# Mutational analysis of a minibinder against a CBS domain-containing protein

The target was a CBS domain-containing protein from Muribaculaceae.

Target sequence: MIPTHMDAIHISTARRIMEENEFSVSFLTAAGEIRHIDRAVSLRYDYLTGTRNIKCLFDDRPPNIRRIRDVFIYEINDIEVYI

Starting binder sequence: MDKENLDALERMAKNWPEGGQAFLQKVISFYKANPDNSTEEFARAFREIAEEFAKANPDDALLQEILKGVLDQ

Predicted starting complex, target first:
């Protein structure tokens, strides 16, 4: 089924954005909690596990590395993601 | 679970393929029925529901990819 609102992007487009750009991302953790990162870059994607390491960037502290699952992403650059 | 979290789950459910929608709706229903659950209790239920759906839908490749994200924790 095609999503009903016009401003969502498909997960394949979201993956391309992450591979080519600095981005913001909102996602669900394995514990069911939402998280939002304002500035991140993609470092590595593991297609066997569906996980992605991202480098979270901050103005006032060192960056950190976080592992996320692409299918649990629900927004990229504040645009909803559909699968 | 706070309202922001529940709203995010409902938005994801609307944006997922039909089989994934059913999975998330069951998760949402569990959360609404058990508002006092700890994070660990919710995570366990999330995984159990994912196992149930993965077992019931062995030929749905997209659903299997989605549920792998839960089950490979």

All structures and binding effects described here, however plausible, were computed rather than measured.

## 1. Phe42 to Leu and Phe46 to Asp

Mutating Phe42 to Leu and Phe46 to Asp in the binder's helix 3 lowered predicted affinity sharply. Phe42 had rested against target Ala31 and Gly32, and Phe46 against target Phe72. The variant could not be placed reliably, perhaps because a carboxylate suited this nonpolar surface poorly.

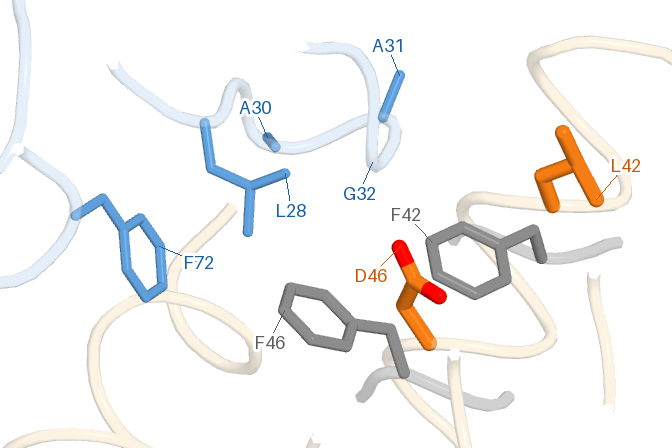
Phe42 to Leu and Phe46 to Asp near target Ala31, Gly32 and Phe72, with old side chains gray, new ones orange and target residues blue. The close-ups each come from a single predicted structure, whose polar contacts are dashed; the text follows the consensus of the predictions, so the two can differ.

## 2. Ala8 to Phe and Phe46 to Tyr

With Ala8 changed to Phe and Phe46 to Tyr, predicted affinity was far lower. Ala8, in helix 1, had fitted against target Ile34 and Tyr74. No dependable binding mode emerged; crowding at position 8 or burial of the new hydroxyl at 46 could have been responsible.

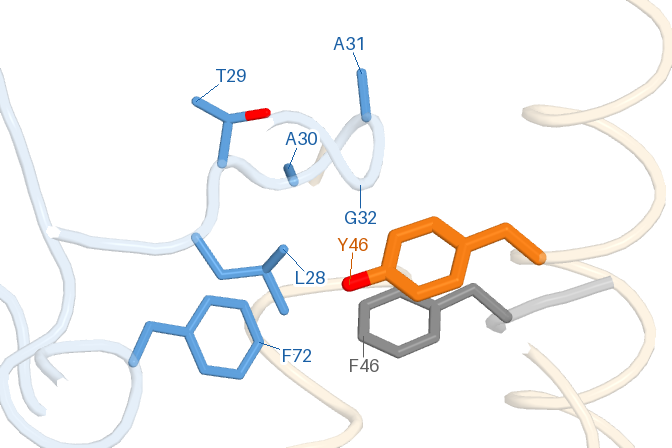
Phe46 to Tyr near target Leu28, Ala31 and Phe72.

## 3. Asn5 to Phe, Asn15 to Asp and Ile66 to Thr

Changing Asn5 to Phe, Asn15 to Asp and Ile66 to Thr greatly lowered predicted affinity and left the complex uncertain. Asn5 had hydrogen-bonded to the target backbone at Gly32 and Ile34, and Asn15 to target Glu80, while Ile66 had covered target Val71 and Ile83. Each mutation carried a plausible cost: lost hydrogen bonds, repulsion from Glu80 and reduced hydrophobic contact, respectively.

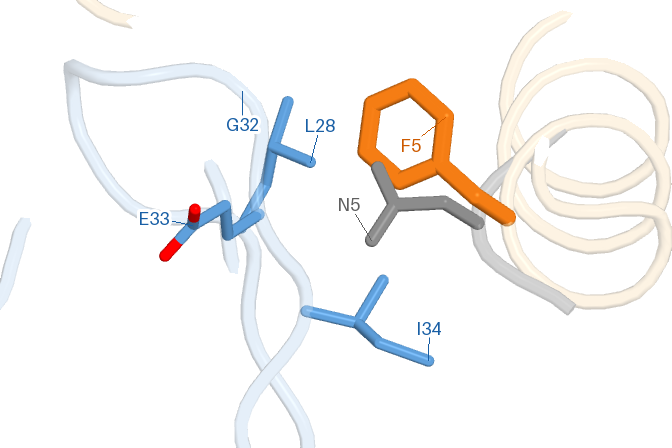
Asn5 to Phe, superimposed on the earlier pose, near target Gly32, Glu33 and Ile34.

## 4. Glu4 to Tyr and Asn15 to Gln

Predicted affinity fell on mutating Glu4 to Tyr and Asn15 to Gln. Glu4 had lain against target Ile34, while Asn15 had engaged target Glu80, Tyr82 and the backbone of Ile83. The longer amide may have fitted poorly, but the variant's placement was too doubtful to tell.

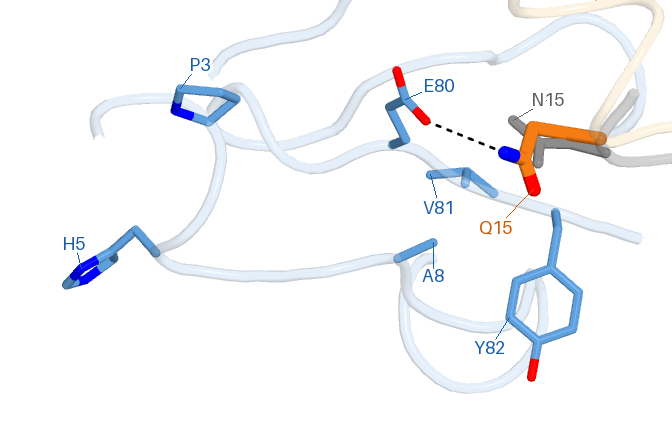
Asn15 to Gln near target Glu80, Val81 and Tyr82.

## 5. Thr39 to Lys and Phe42 to Trp

Mutating Thr39 to Lys and Phe42 to Trp raised predicted affinity, and this variant replaced the starting design as the parent sequence. Thr39 had touched target Ala31 and hydrogen-bonded to target Glu33; Lys39 formed a salt bridge with that glutamate, despite the target's nearby Arg35. Trp42 only grazed Ala31. The charge pair was a plausible, though untested, source of the gain.

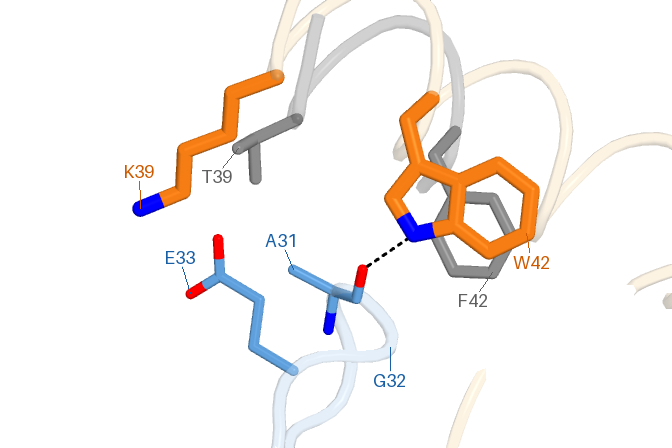
Thr39 to Lys and Phe42 to Trp near target Ala31, Gly32 and Glu33.

## 6. Asn15 to Val and Ala43 to Tyr

Changing Asn15 to Val and Ala43 to Tyr caused a large fall in predicted affinity. Val15 lacked the hydrogen bonds to target Glu80 and Ile83, and binder Pro17 also lost contact with Ile83. Tyr43 met target Ala31 as alanine had, so the visible damage centred on the end of helix 1.

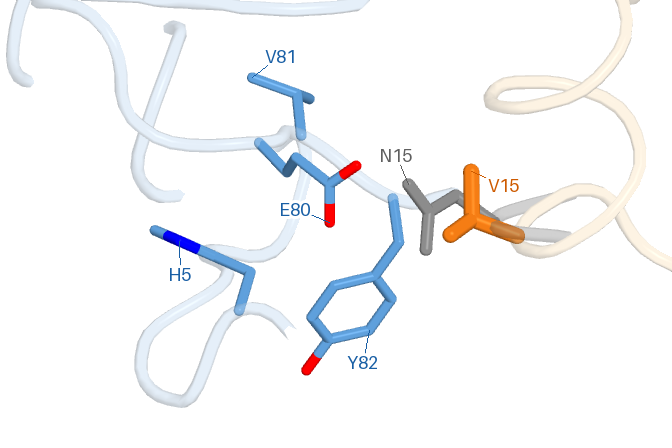
Asn15 to Val near target Glu80, Val81 and Tyr82.

## 7. Leu9 to Ser and Met12 to Gln

Predicted affinity was much lower after mutation of Leu9 to Ser and Met12 to Gln. Both original residues had contacted target Leu28, with Met12 also reaching target Phe72 and Tyr74. Making this face of helix 1 polar probably removed a hydrophobic anchor, and no convincing complex was obtained.

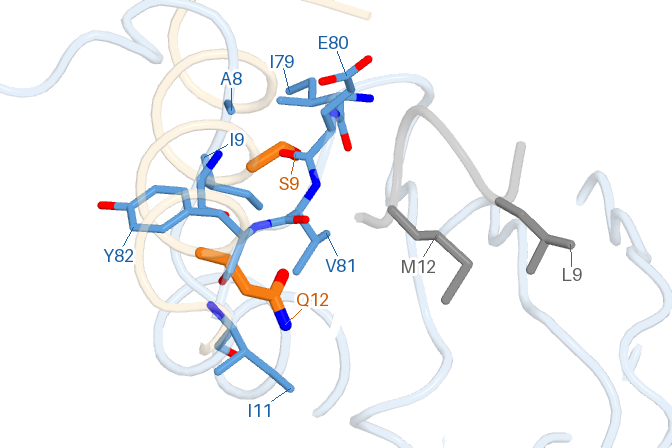
Leu9 to Ser and Met12 to Gln, superimposed on the earlier pose, with target Ile9, Ile79 and Tyr82.

## 8. Met12 to Tyr and Lys68 to Phe

Mutating Met12 to Tyr and Lys68 to Phe lowered predicted affinity steeply. Tyr12 kept methionine's partners and added hydrogen bonds to the target backbone at Val71 and Phe72, but binder Glu4 and Asn5 lost contacts, suggesting that the ring displaced helix 1. Phe68 also lacked lysine's hydrogen bond to the backbone of target Leu48.

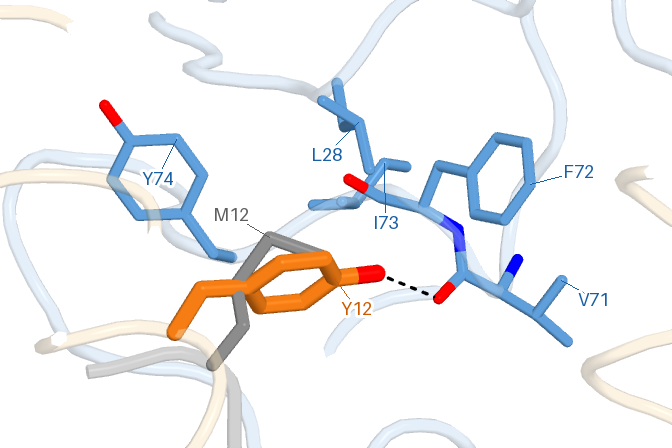
Met12 to Tyr near target Leu28, Val71, Phe72 and Tyr74.

## 9. Pro17 to Arg and Phe46 to Ala

With Pro17 changed to Arg and Phe46 to Ala, predicted affinity fell heavily. In the parent sequence Phe46 lay across target Ala30, Ala31 and Gly32, whereas alanine made no lasting contact. Arg17 gained a backbone hydrogen bond to target Ile83, but binder Asn15 lost its own. Binder Leu9 and Met12 also lost packing, suggesting a wider loosening.

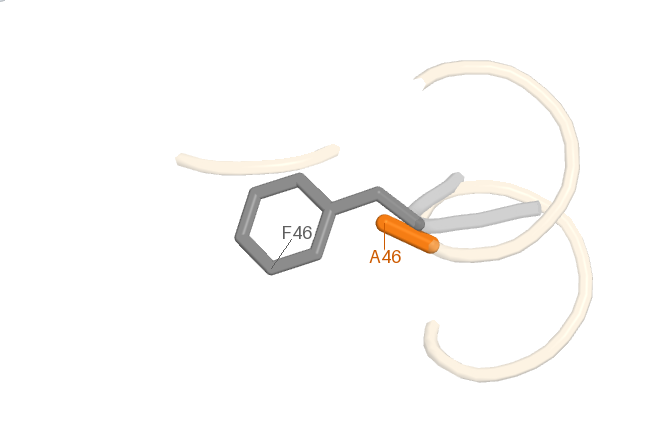
Phe46 to Ala, with the old binder superimposed on the new pose and no target residue near enough to draw.

## 10. Trp42 to Phe and Leu62 to Phe

Reverting Trp42 to Phe while mutating Leu62 to Phe raised predicted affinity greatly, giving a new parent sequence. Leu62, in helix 4, had scarcely reached target Ile83; Phe62 settled against target Val71 and Ile83, and binder Ile66 gained contact with target Phe72. Phe42 made no persistent contact. Fuller hydrophobic packing may have outweighed hydrogen bonds lost by binder Lys68 and Gly69, although removing the tryptophan could also have helped.

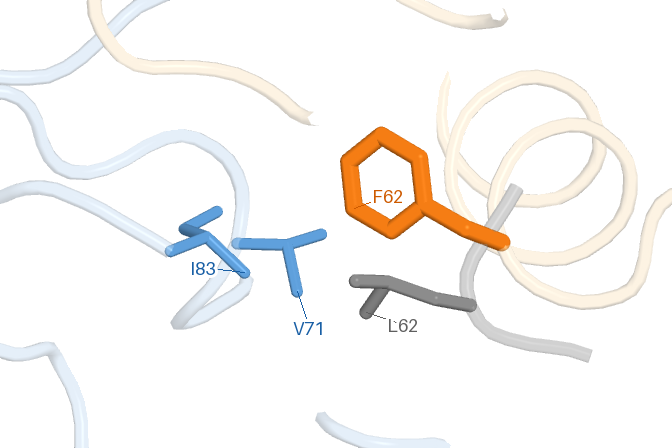
Leu62 to Phe near target Val71 and Ile83.

## 11. Asn5 to Leu and Ala43 to Tyr

Predicted affinity was lower with Asn5 mutated to Leu and Ala43 to Tyr. Leucine could not reproduce the hydrogen bonds to target Gly32 and Ile34. Tyr43 contacted target Ala30 and Ala31 while binder Phe46 lost both, so the rings may have competed for one surface.

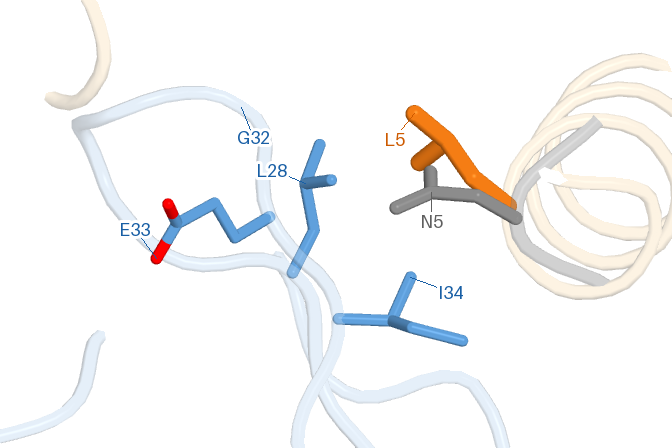
Asn5 to Leu near target Leu28, Gly32 and Ile34.

## 12. Gln21 to Glu, Ala54 to Ser and Asp72 to Asn

Mutating Gln21 to Glu, Ala54 to Ser and Asp72 to Asn lowered predicted affinity. Neutralising binder Asp72 removed its salt bridge with target Arg69, the most evident cost. Positions 21 and 54 had no stable target contact before or after, though indirect effects remained possible.

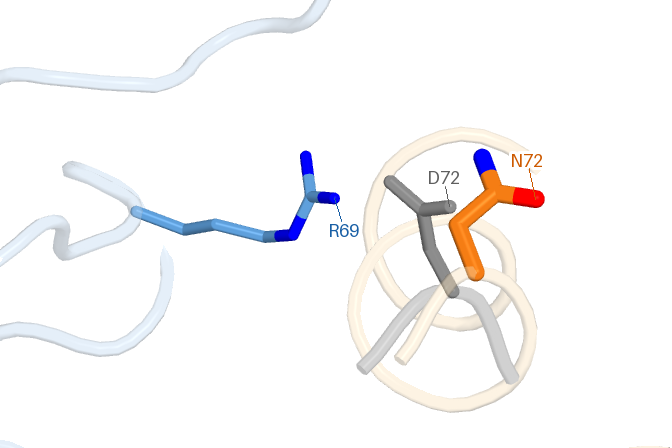
Asp72 to Asn near target Arg69.

## 13. Glu4 to Asp and Leu9 to Ile

Changing Glu4 to Asp and Leu9 to Ile left predicted affinity essentially unchanged, and the parent sequence was retained. Ile9 preserved the contact with target Leu28, while the shorter Asp4 only brushed target Ile34. Both positions appeared to tolerate conservative replacement.

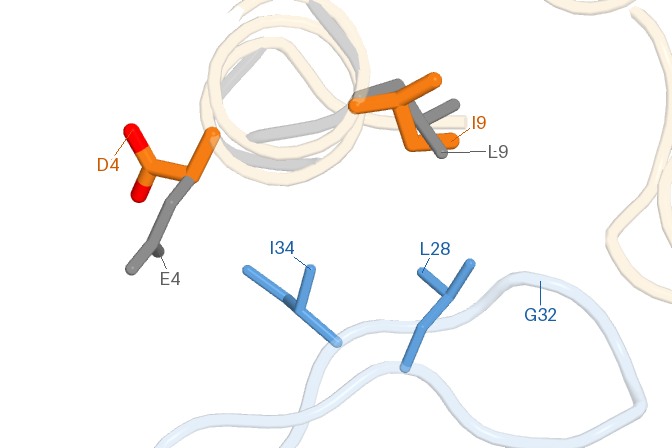
Glu4 to Asp and Leu9 to Ile near target Leu28 and Ile34.

## 14. Asn15 to Phe, Ala43 to Tyr and Phe46 to Val

Predicted affinity fell sharply on mutating Asn15 to Phe, Ala43 to Tyr and Phe46 to Val. No reliable arrangement was found. Phenylalanine could not supply asparagine's hydrogen bond to target Glu80, and valine was probably too short to span target Leu28 and Ala30 through Gly32 as Phe46 had.

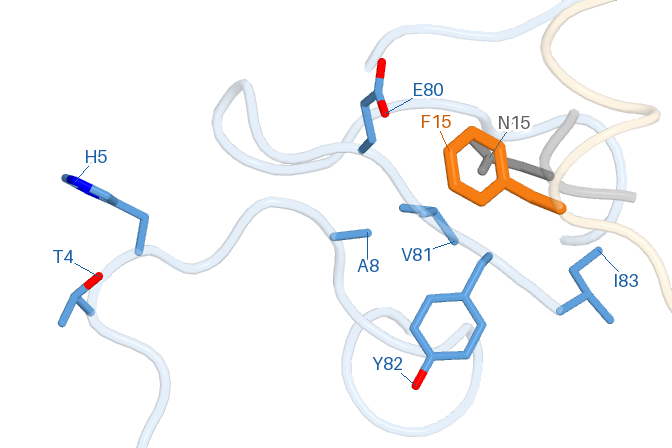
Asn15 to Phe near target Glu80, Tyr82 and Ile83.

## 15. Asn5 to Gln, Phe30 to Trp and Ile66 to Val

With Asn5 changed to Gln, Phe30 to Trp and Ile66 to Val, predicted affinity rose, and all three mutations entered the parent sequence. Gln5 kept the hydrogen bonds to target Gly32 and Ile34, Val66 retained target Phe72 but not Val71, and Trp30, in helix 2, made no consistent target contact. Binder Phe42 regained target Gly32, but the contacts did not clearly explain the rise.

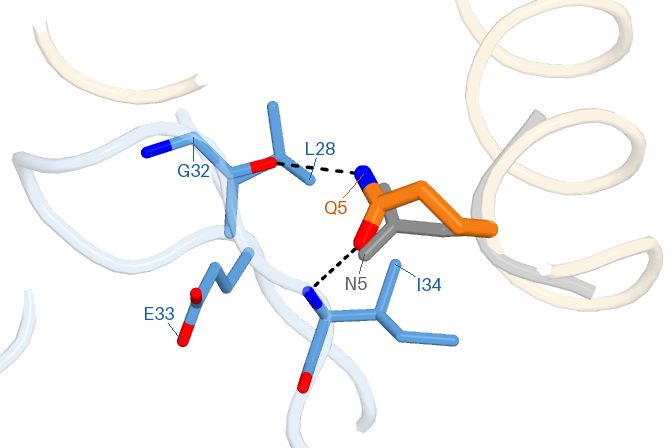
Asn5 to Gln near target Gly32 and Ile34.

## 16. Gln5 to Leu, Lys14 to Tyr and Gly69 to His

Mutating Gln5 to Leu, Lys14 to Tyr and Gly69 to His made little difference to predicted affinity, and none was kept. Position 5 lost its hydrogen bonds, and binder Asp72 a salt bridge with target Arg67. New packing may have compensated: Tyr14 reached target Ile2 and Thr4, and His69 lay against target Gly50, Arg69 and Phe72.

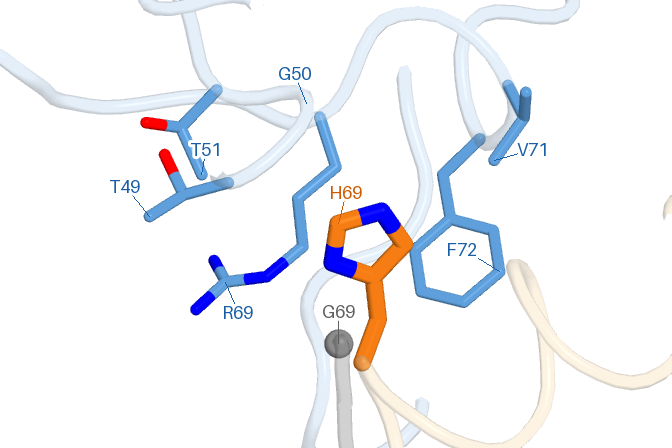
Gly69 to His near target Gly50, Arg69 and Phe72.

## 17. Lys68 to Arg and Asp72 to Gly

After mutation of Lys68 to Arg and Asp72 to Gly, predicted affinity stayed about level, and the parent sequence stood. Gly72 gave up salt bridges with target Arg67 and Arg69. Binder Arg68 gained a backbone hydrogen bond with Arg69 but brought like charges together. Either that bond offset the losses or the salt bridges contributed little.

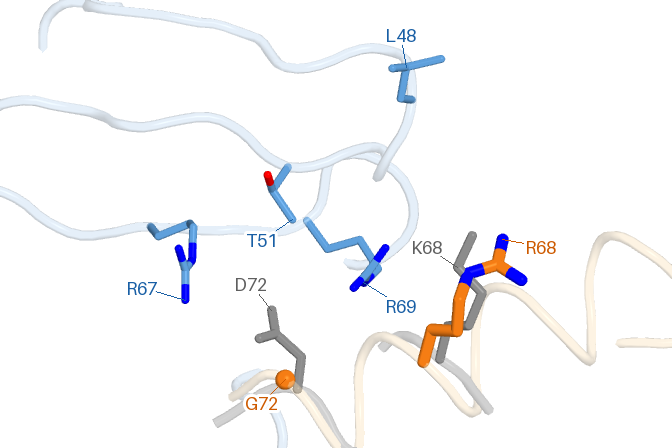
Lys68 to Arg and Asp72 to Gly near target Leu48, Arg67 and Arg69.

## The best design and the target's preferences

The best design came from trial 15 and had far higher predicted affinity than the start. It carried Asn5 to Gln, Phe30 to Trp, Thr39 to Lys, Leu62 to Phe and Ile66 to Val.

Final binder sequence: MDKEQLDALERMAKNWPEGGQAFLQKVISWYKANPDNSKEEFARAFREIAEEFAKANPDDAFLQEVLKGVLDQ

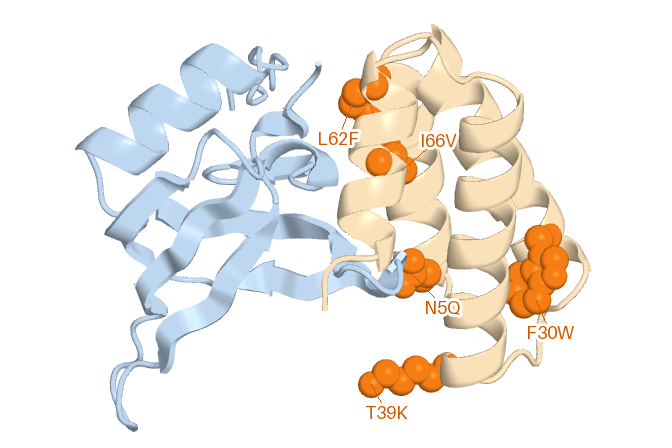
The final complex, with the target pale blue, the binder pale orange and side chains differing from the start as orange spheres.

Because mutations were always combined, preferences at single positions remained inferences. The predictions favored hydrophobic coverage of target Leu28, Val71, Phe72, Tyr74 and Ile83, supplied by binder Ala8, Leu or Ile at 9, Met12, Trp16, Pro17, Phe62 and Val66, with Phe46 over target Ala31 and Gly32. Around this core, they favored binder Asn15 at target Glu80, Lys39 beside target Glu33 and an amide at position 5, while the unmutated Arg11 paired with target Glu75 and Glu80. The polar contacts at binder positions 5 and 72 appeared replaceable when others were gained. The predictions argued against replacing Met12, Asn15 or Phe46, or placing Tyr at 43: every variant that did so had lower predicted affinity.